# An antibody Fv against phosphinothricin N-acetyltransferase

The target was phosphinothricin N-acetyltransferase from the Terrabacteria group, possibly a single domain: MLGYVHAEVYESLYSKAGFNILALAVLPQAQGQGIGKCLLQGLEDEAKRRGYKFIRLNSADHRLGAHAFYEKVGYTCDKVQKRFIRIF

The starting Fv was: VH: QVQLVQSGAEMKKPGSSVKVSCKASGGLSRHNQVDWVRQAPGQGLEWMGGIIPYIGFTKYAEKFQGRLTITADRATNTAYMELSSLRFEDTAIYYCARSSLIIVDDHYDGYWGQGTLVTVSS VL: DIVMTQSPLSLPVTPGEPASISCRSNQSVDLGDGTSLLNWYLQRPGQSPQVLIYFASNRYPGVPDRFSGSGSGTDFTLKISRVEAEDVGVYYCMQMVQIPLTFGPGTKVDIK

Modelled complex:
Amino acid sequence: MLGYVHAEVYESLYSKAGFNILALAVLPQAQGQGIGKCLLQGLEDEAKRRGYKFIRLNSADHRLGAHAFYEKVGYTCDKVQKRFIRIF
Amino acid sequence: QVQLVQSGAEMKKPGSSVKVSCKASGGLSRHNQVDWVRQAPGQGLEWMGGIIPYIGFTKYAEKFQGRLTITADRATNTAYMELSSLRFEDTAIYYCARSSLIIVDDHYDGYWGQGTLVTVSS
Amino acid sequence: DIVMTQSPLSLPVTPGEPASISCRSNQSVDLGDGTSLLNWYLQRPGQSPQVLIYFASNRYPGVPDRFSGSGSGTDFTLKISRVEAEDVGVYYCMQMVQIPLTFGPGTKVDIK
């Protein structure tokens, strides 16, 4: 596997369904060949096939390279949010 | 259903080449990868290389670099491997395997061809 | 190259009993996000390999729930809770985190 994108269906009471990207990775030995963009286009094709209208993700504040990549391929950073967690 | 159908068994002499085809009956999508894996008689599985057909990007195991070529024809949804300078130790069953590089609903798309026996003998 | 090992290499079983197969790598097969790029395959006699478990613990669709995978980093386990006659074959683990992709040597499961 030279790379992958992992997404889940994102549903809420307040919006139509879309995808939430959980992970996008390209193996170091395969980087710089447009695989990341190709994977996102494949996920967009699947979203369109399902009638979904968006793909969204969160990216950690410090991951500037990932932010630049998503912006280059047409994503918009529209919010900054705090993450809260409770472990049992 | 996706089926990977490979070309038939081959009898080859040392020093010759073999080309094995792998047709994906369900097609090859932008997010597919096709890998070639071989298995010598009584032995385990050995990865040879892979291709992302939509962009034509290939990677090979170092031991096959220089004599293995992997290609794909998107019009026919067919991947190929060609192994040159055949040796006796290249006698094996050659498998193609297709996987999806997008994973949604925790679904992994992994299919294997039926295998192609290549026998190298004098 | 990442070297994969399996234990045991031969596993005779009695139908109805549990079975456990170990896979170990000489380097981590985890990505930076904690995902383990480790698959398990079964090759039944005379057949092509088929995927059982992907990314260490996820059952492939149609695989019975008696099969389960666990582990991370360098240590992975495949368990069969109650072996059935149809489970005979050779089980392989494979890492996908580094090129070349590498398989374990296989564990042959056979009926006693």
């Amino acid at each position: 596997m030279l790379g992958y994108v992992h997404a889940e269906v994102y549903e809420s009471l307040y919006s139509k369904a879309g995808f939430n990207i959980l992970a996008l990775a390209v193996l170091p030995q395969a980087q710089g060949q447009g695989i990341g963009k190709c994977l996102l286009q494949g996920l967009e094709d699947e979203a369109k096939r399902r009638g979904y209208k968006f793909i969204r993700l969160n990216s950690a504040d410090h991951r500037l390279g990932a932010h630049a990549f998503y912006e280059k391929v047409g994503y918009t950073c529209d919010k900054v949010q705090k993450r809260f967690i409770r472990i049992f | 259903q996706v089926q990977l159908v490979q070309s038939g068994a081959e009898m080859k002499k040392p020093g010759s080449s073999v080309k094995v085809s792998c047709k994906a009956s369900g097609g090859l999508s932008r997010h597919n990868q096709v890998d070639w894996v071989r298995q010598a008689p009584g032995q385990g599985l050995e990865w040879m290389g892979g291709i992302i057909p939509y962009i034509g990007f290939t990677k090979y195991a170092e031991k096959f670099q220089g004599r293995l070529t992997i290609t794909a024809d998107r019009a026919t949804n067919t991947a190929y491997m060609e192994l040159s300078s055949l040796r006796f130790e290249d006698t094996a069953i050659y498998y193609c395997a297709r996987s999806s590089l997008i994973i949604v609903d925790d679904h992994y798309d992994g299919y294997w061809g039926q295998g192609t026996l290549v026998t190298v003998s004098s | 190259d990442i070297v994969m090992t399996q234990s045991p290499l031969s596993l005779p079983v009695t139908p109805g009993e549990p079975a456990s197969i170990s896979c170990r790598s000489n380097q981590s097969v985890d990505l930076g996000d904690g995902t383990s790029l480790l698959n398990w395959y079964l090759q039944r006699p005379g057949q092509s390999p088929q995927v059982l478990i992907y990314f260490a613990s996820n059952r492939y669709p149609g695989v019975p729930d008696r099969f389960s995978g666990s582990g991370s980093g360098t240590d992975f386990t495949l368990k069969i809770s109650r072996v059935e006659a149809e489970d005979v074959g050779v089980y392989y683990c494979m890492q996908m985190v580094q090129i070349p992709l590498t398989f374990g040597p296989g564990t042959k499961v056979d009926i006693k």

Heavy- and light-chain residues carry H: and L:, and target residues have no prefix. Numbering is sequential along each chain. All structures and binding effects here were computed, not measured, and may be mistaken.

The site had three parts. CDR-H3 paired its backbone with a target strand at Val5 and Ala7. CDR-H1 and CDR-H2 lay against the helical face running from Ile35 to Asp45. Both chains surrounded the N-terminal residues Met1, Leu2 and Tyr4. Each round was compared with the parent, the best design up to that point.

## The helical face and nearby loop

Round 1 tested H:I102T. This CDR-H3 isoleucine had rested against Val5, Gly42 and Leu43, where strand meets helix. The substitution was predicted to disfavour binding. Threonine kept only Val5, probably being too short and polar for this hydrophobic patch.

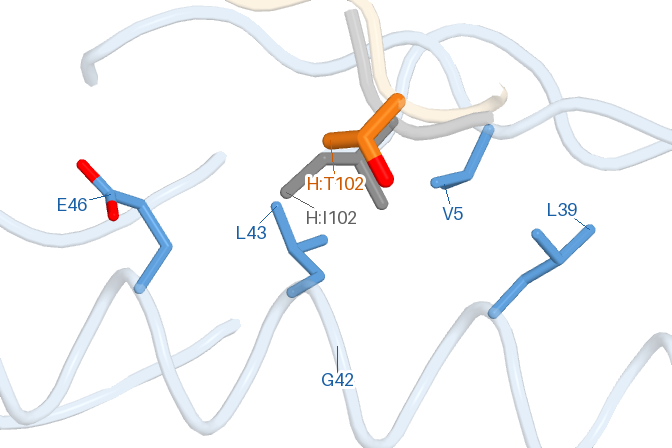
H:I102T near Val5, Gly42 and Leu43, with the old side chain gray, the new one orange and target residues blue. In every panel, a dashed line is a polar contact in that particular model; only those that persist from model to model count as bonds in the text.

Round 2 combined H:Q33L/F57Y. H:Gln33 had touched Met1 and Leu2 and hydrogen-bonded to the Leu2 backbone, while H:Phe57 had covered Leu2, Ala30, Gln33 and Ile35. Predicted affinity fell steeply, and no reliable complex emerged. Leucine cannot make a side-chain hydrogen bond, and tyrosine adds bulk, so either could have been responsible.

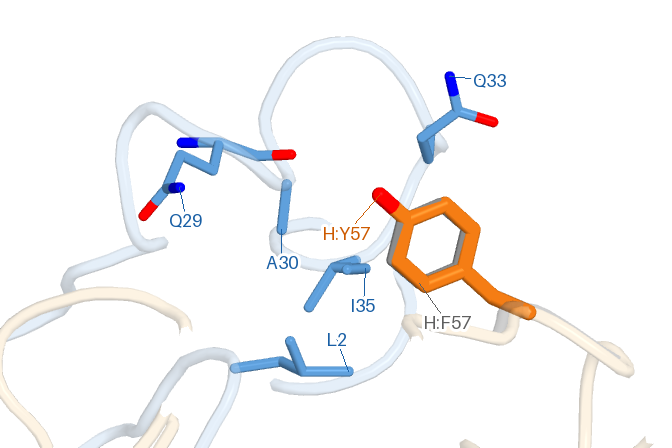
H:F57Y overlaid on the parent's pose, near Leu2, Ala30, Gln33 and Ile35.

Round 3 tried H:F57V alone, replacing the same CDR-H2 ring. The variant was predicted to outbind the parent and took its place. Valine touched only Gln33, but H:Lys59 gained contact with Ala30 and a hydrogen bond to Gln33. H:Ile102 also reached Glu46, while H:Leu101 left Gly3. The smaller side chain may have let its neighbours settle closer.

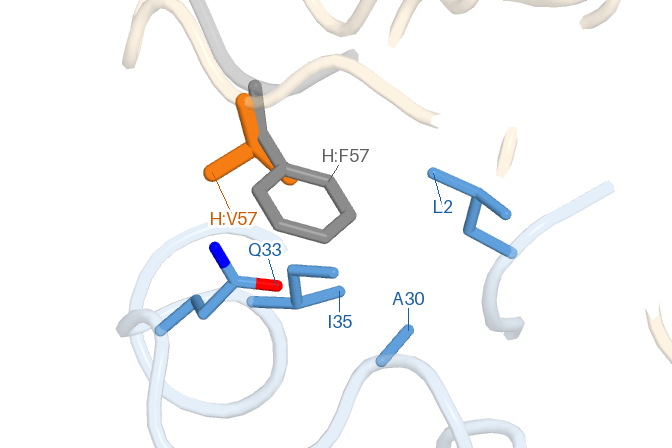
H:F57V near Leu2, Ala30, Gln33 and Ile35.

## The margins of the site

Round 4 introduced H:L28K in CDR-H1, where leucine had made no lasting target contact. Binding was predicted to be strongly disfavoured, and the variant could not be placed with confidence. The contacts offered no explanation.

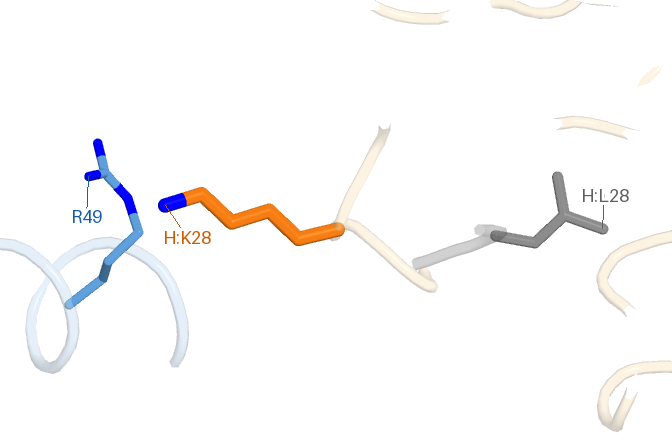
H:L28K overlaid on the parent's pose, near Arg49.

Round 5 made L:L101I in CDR-L3, where leucine had only grazed Met1. Computed affinity moved downward. Isoleucine grazed Met1 too, but H:Val104 lost a contact with Ala7. Branching closer to the backbone may have disturbed the neighbouring loops, though the evidence was thin.

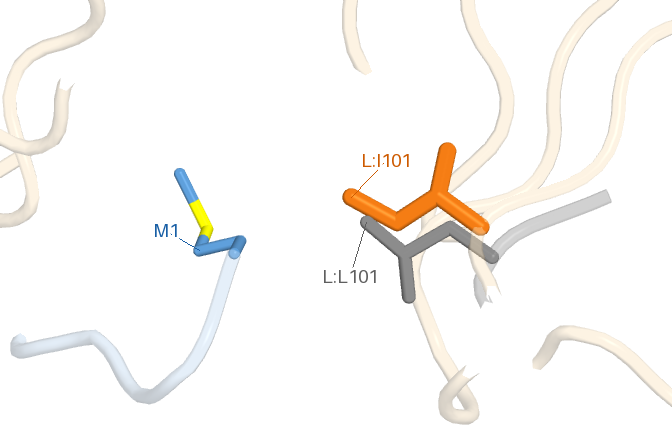
L:L101I near Met1.

Round 6 paired H:S100L with L:D33L. The serine had brushed Met1, and the aspartate now only brushed Tyr4 and Ala23. The variant appeared to match the parent in predicted binding and was not kept. H:Leu100 remained marginal, and L:Leu33 had no stable partner. Gains elsewhere at Ile35 and Ala25 perhaps balanced losses at Glu46 and Ala7.

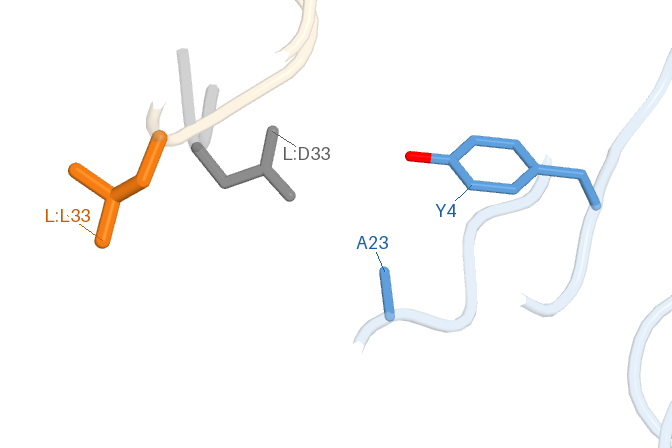
L:D33L near Tyr4 and Ala23.

Round 7 tested H:K59L. Lysine had touched Leu2 and Ala30 and hydrogen-bonded to Gln33 and the Gln29 backbone. Predicted binding was essentially unaffected, so the parent stayed. Leucine kept the packing without either bond, and L:Ile99 shifted from Leu2 to Leu27. Those bonds may have been worth little more than the water they displaced, which also cautions against crediting them for round 3.

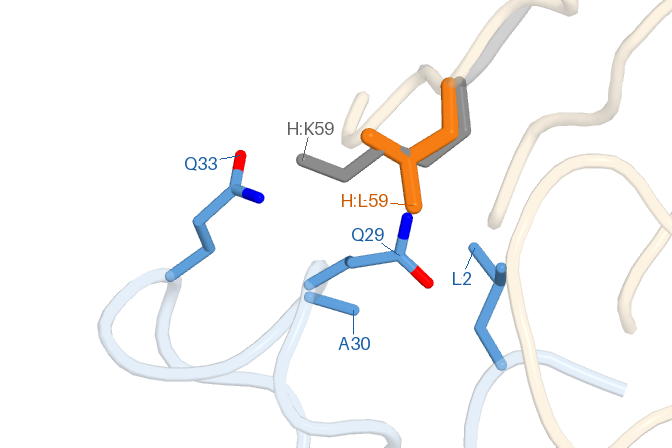
H:K59L near Leu2, Gln29, Ala30 and Gln33.

Round 8 made H:R30N. Arginine had lain against Gln41 and Gly42, with a hydrogen bond to Gln41 and a salt bridge to Asp45. Modelled affinity hardly moved, and arginine was retained. Asparagine merely skimmed Cys38 and Asp45, and H:Ile102 lost Glu46. A new hydrogen bond from H:His31 to the Gly42 backbone possibly compensated.

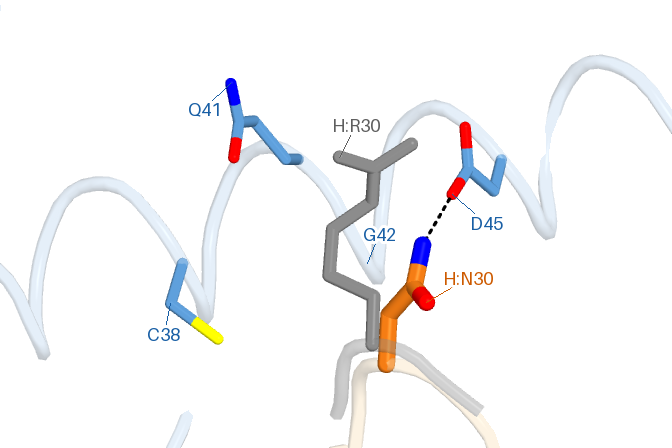
H:R30N near Cys38, Gln41, Gly42 and Asp45.

## Around Tyr4

Round 9 tried L:F55L in CDR-L2, whose ring had leaned on Met1 and Tyr4. The variant was predicted to bind about as well as the parent, which was kept. Leucine held neither contact, while H:Leu101 regained Gly3. The ring's packing therefore seemed dispensable.

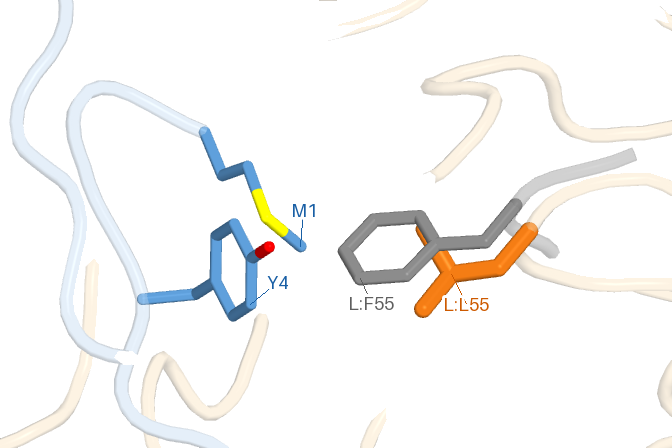
L:F55L near Met1 and Tyr4.

Round 10 combined H:D106N with L:D33N. H:Asp106 had lacked a regular partner, and L:Asp33 had lightly touched Tyr4 and Ala23. The interaction was predicted to be favoured, making this the new parent. L:Asn33 hydrogen-bonded to Tyr4 and H:Asn106 grazed His6, although H:Val104 lost Ala7. The bond or the removal of two negative charges could have helped, but neither substitution was tested alone.

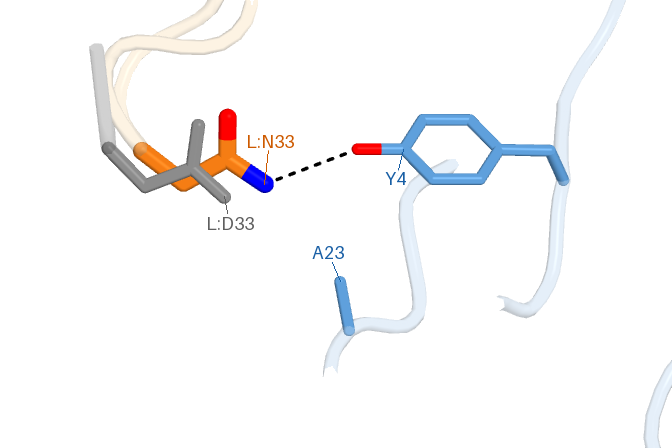
L:D33N near Tyr4 and Ala23.

Round 11 tested L:F55Y, returning to the ring against Met1 and Tyr4. Predicted affinity dropped. Tyrosine kept only Tyr4, while H:Val104 gained Ala7, L:Thr35 packed against Tyr4, and L:Met96 reached Met1. Since leucine had given up both ring contacts without a predicted penalty, the added hydroxyl was a likelier problem than lost packing.

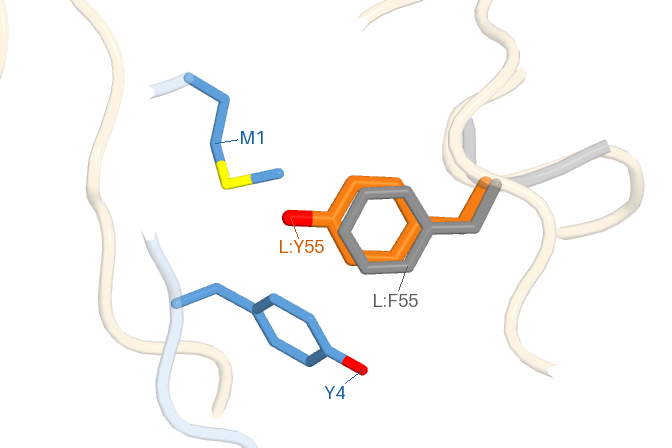
L:F55Y near Met1 and Tyr4.

## Along the strand

Round 12 combined H:L28K/D105H. H:Leu28 had no persistent contact, and H:Asp105 had formed a salt bridge with Arg50. The variant was predicted to outbind the parent and replaced it. Histidine gave up the bridge but made backbone-mediated hydrogen bonds with His6, Ala7 and Val9, and lay against Glu8 and Val9. Lysine only grazed Arg49. Elsewhere, H:His31 gained Cys38, H:Ile102 gained Leu39 and H:Ile103 gained Tyr4, while H:Arg30 lost its packing and H:Leu101 left Met1. Longer strand pairing was a plausible cause, given how H:L28K had fared in round 4, but H:D105H was never isolated.

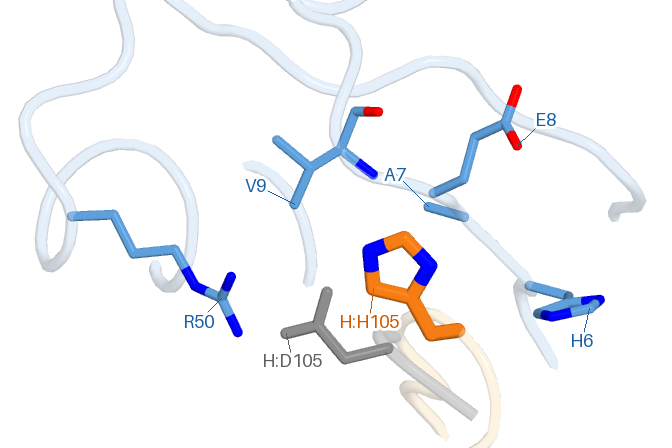
H:D105H near His6, Ala7, Glu8, Val9 and Arg50.

Round 13 tried H:Y54D/H105Y. H:Tyr54 had rested on Cys38, and H:His105 had run alongside His6 through Val9. The pair was predicted to disfavour binding. H:Tyr105 preserved all the histidine's contacts, whereas H:Asp54 scarcely reached Cys38. That suggested a cost from trading aromatic packing for charge, without excluding an effect at position 105.

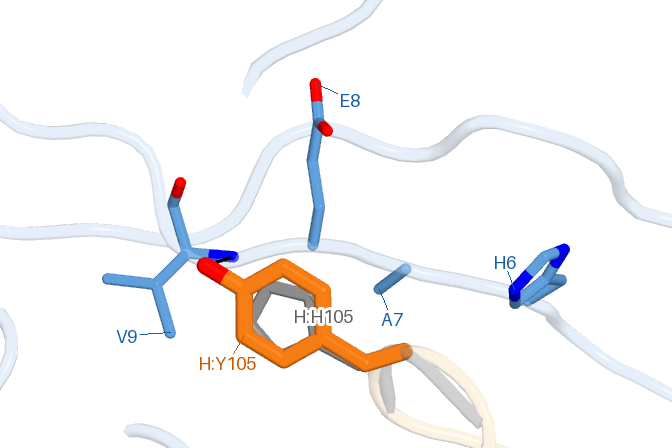
H:H105Y near His6, Ala7, Glu8 and Val9.

## The N-terminus and its neighbours

Round 14 paired H:Q33E with L:Q98E. H:Gln33 had touched Met1 and bonded to the Leu2 backbone, while L:Gln98 had skimmed Leu27 and Gln29. Computed affinity declined. H:Glu33 kept its contacts and added a bond to the Met1 backbone, and L:Glu98 stayed peripheral. However, L:Asn33 and L:Thr35 both lost their hydrogen bonds to Tyr4. That loss, or the cost of partly burying charge, may have outweighed the gain.

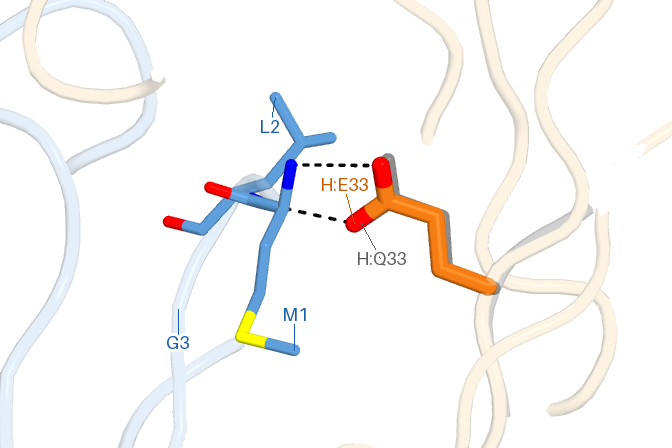
H:Q33E near Met1, Leu2 and Gly3.

Round 15 tested H:I55S/Y108M. H:Ile55 had covered Ile35 and Cys38, and H:Tyr108 had rested on Met1. The variant was predicted to fall far short of the parent, with no dependable binding geometry. Weakening two separate hydrophobic contacts was a plausible cause, though their shares were unknown.

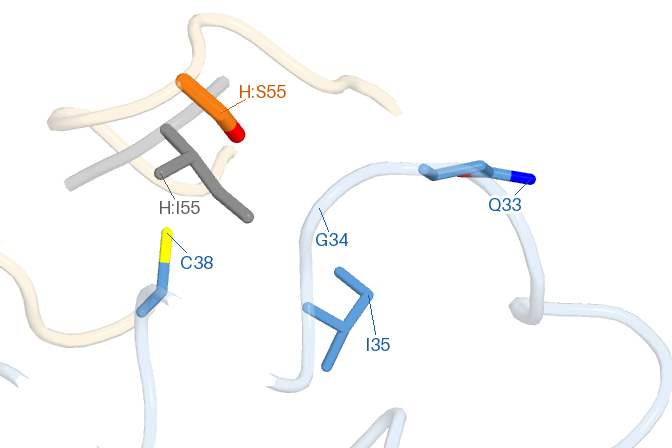
H:I55S near Gln33, Gly34, Ile35 and Cys38.

Round 16 made H:I103V/Y108V. H:Ile103 had touched Tyr4 and His6 and paired its backbone with Val5 and Ala7, while H:Tyr108 had contacted Met1. Binding was predicted to be disfavoured. H:Val103 kept the pairing and His6 but lost Tyr4, and H:Val108 no longer reached Met1. Backbone bonds apparently could not make up for the shorter side chains.

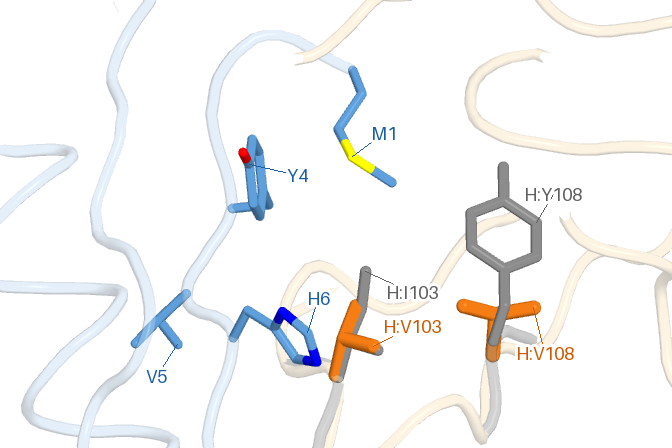
H:I103V/Y108V near Met1, Tyr4, Val5 and His6.

Round 17 combined H:I52N/H105N. H:Ile52 had spanned Leu2 and Ile35, and H:His105 had followed the strand from His6 to Val9. Predicted affinity fell sharply, and the complex could not be modelled with confidence. Asparagine may have suited the two aliphatic partners poorly, or packed less well along the strand, or both.

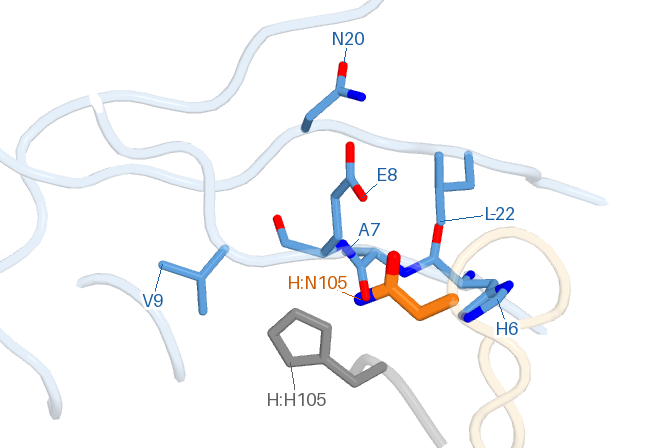
H:H105N overlaid on the parent's pose, near His6, Ala7, Glu8 and Val9.

## What the target wants

The best design came from round 12 and carried H:L28K/F57V/D105H/D106N with L:D33N. Its modelled interface was confident, and it was predicted to bind far better than the start.

Its sequence was: VH: QVQLVQSGAEMKKPGSSVKVSCKASGGKSRHNQVDWVRQAPGQGLEWMGGIIPYIGVTKYAEKFQGRLTITADRATNTAYMELSSLRFEDTAIYYCARSSLIIVHNHYDGYWGQGTLVTVSS VL: DIVMTQSPLSLPVTPGEPASISCRSNQSVDLGNGTSLLNWYLQRPGQSPQVLIYFASNRYPGVPDRFSGSGSGTDFTLKISRVEAEDVGVYYCMQMVQIPLTFGPGTKVDIK

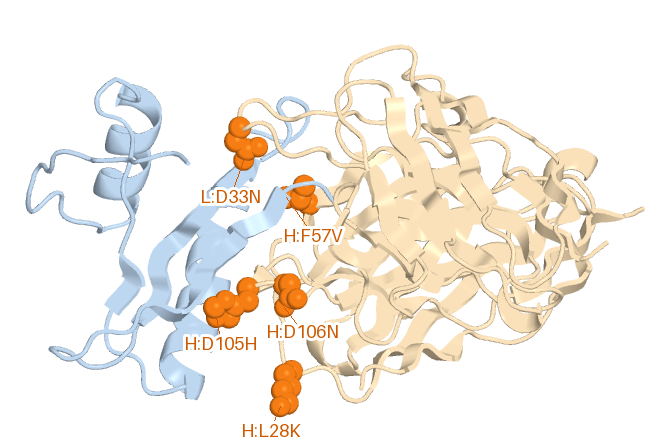
The final complex, with the target pale blue, the binder pale orange and side chains differing from the start as orange spheres.

The predictions favoured CDR-H3 backbone pairing along Val5 to Val9, with hydrophobic support from H:Leu101 through H:Val104 and histidine at H:105. The clearest single-substitution evidence supported isoleucine over threonine at H:102 and compact valine over phenylalanine at H:57.

Paired substitutions suggested, less directly, keeping isoleucine at H:52, H:55 and H:103, and aromatic rings at H:54 and H:108, to cover Met1, Leu2, Tyr4, Ile35 and Cys38. They also favoured neutral amides at H:33 by the Leu2 backbone, L:33 by Tyr4 and H:106 near His6. H:30 and H:59 each tolerated losing a charge, and L:55 accepted leucine.

The predictions argued against shortening the central hydrophobic side chains or making them polar, adding acidic residues at the interface, and introducing tyrosine at L:55, isoleucine at L:101 or H:L28K on its own.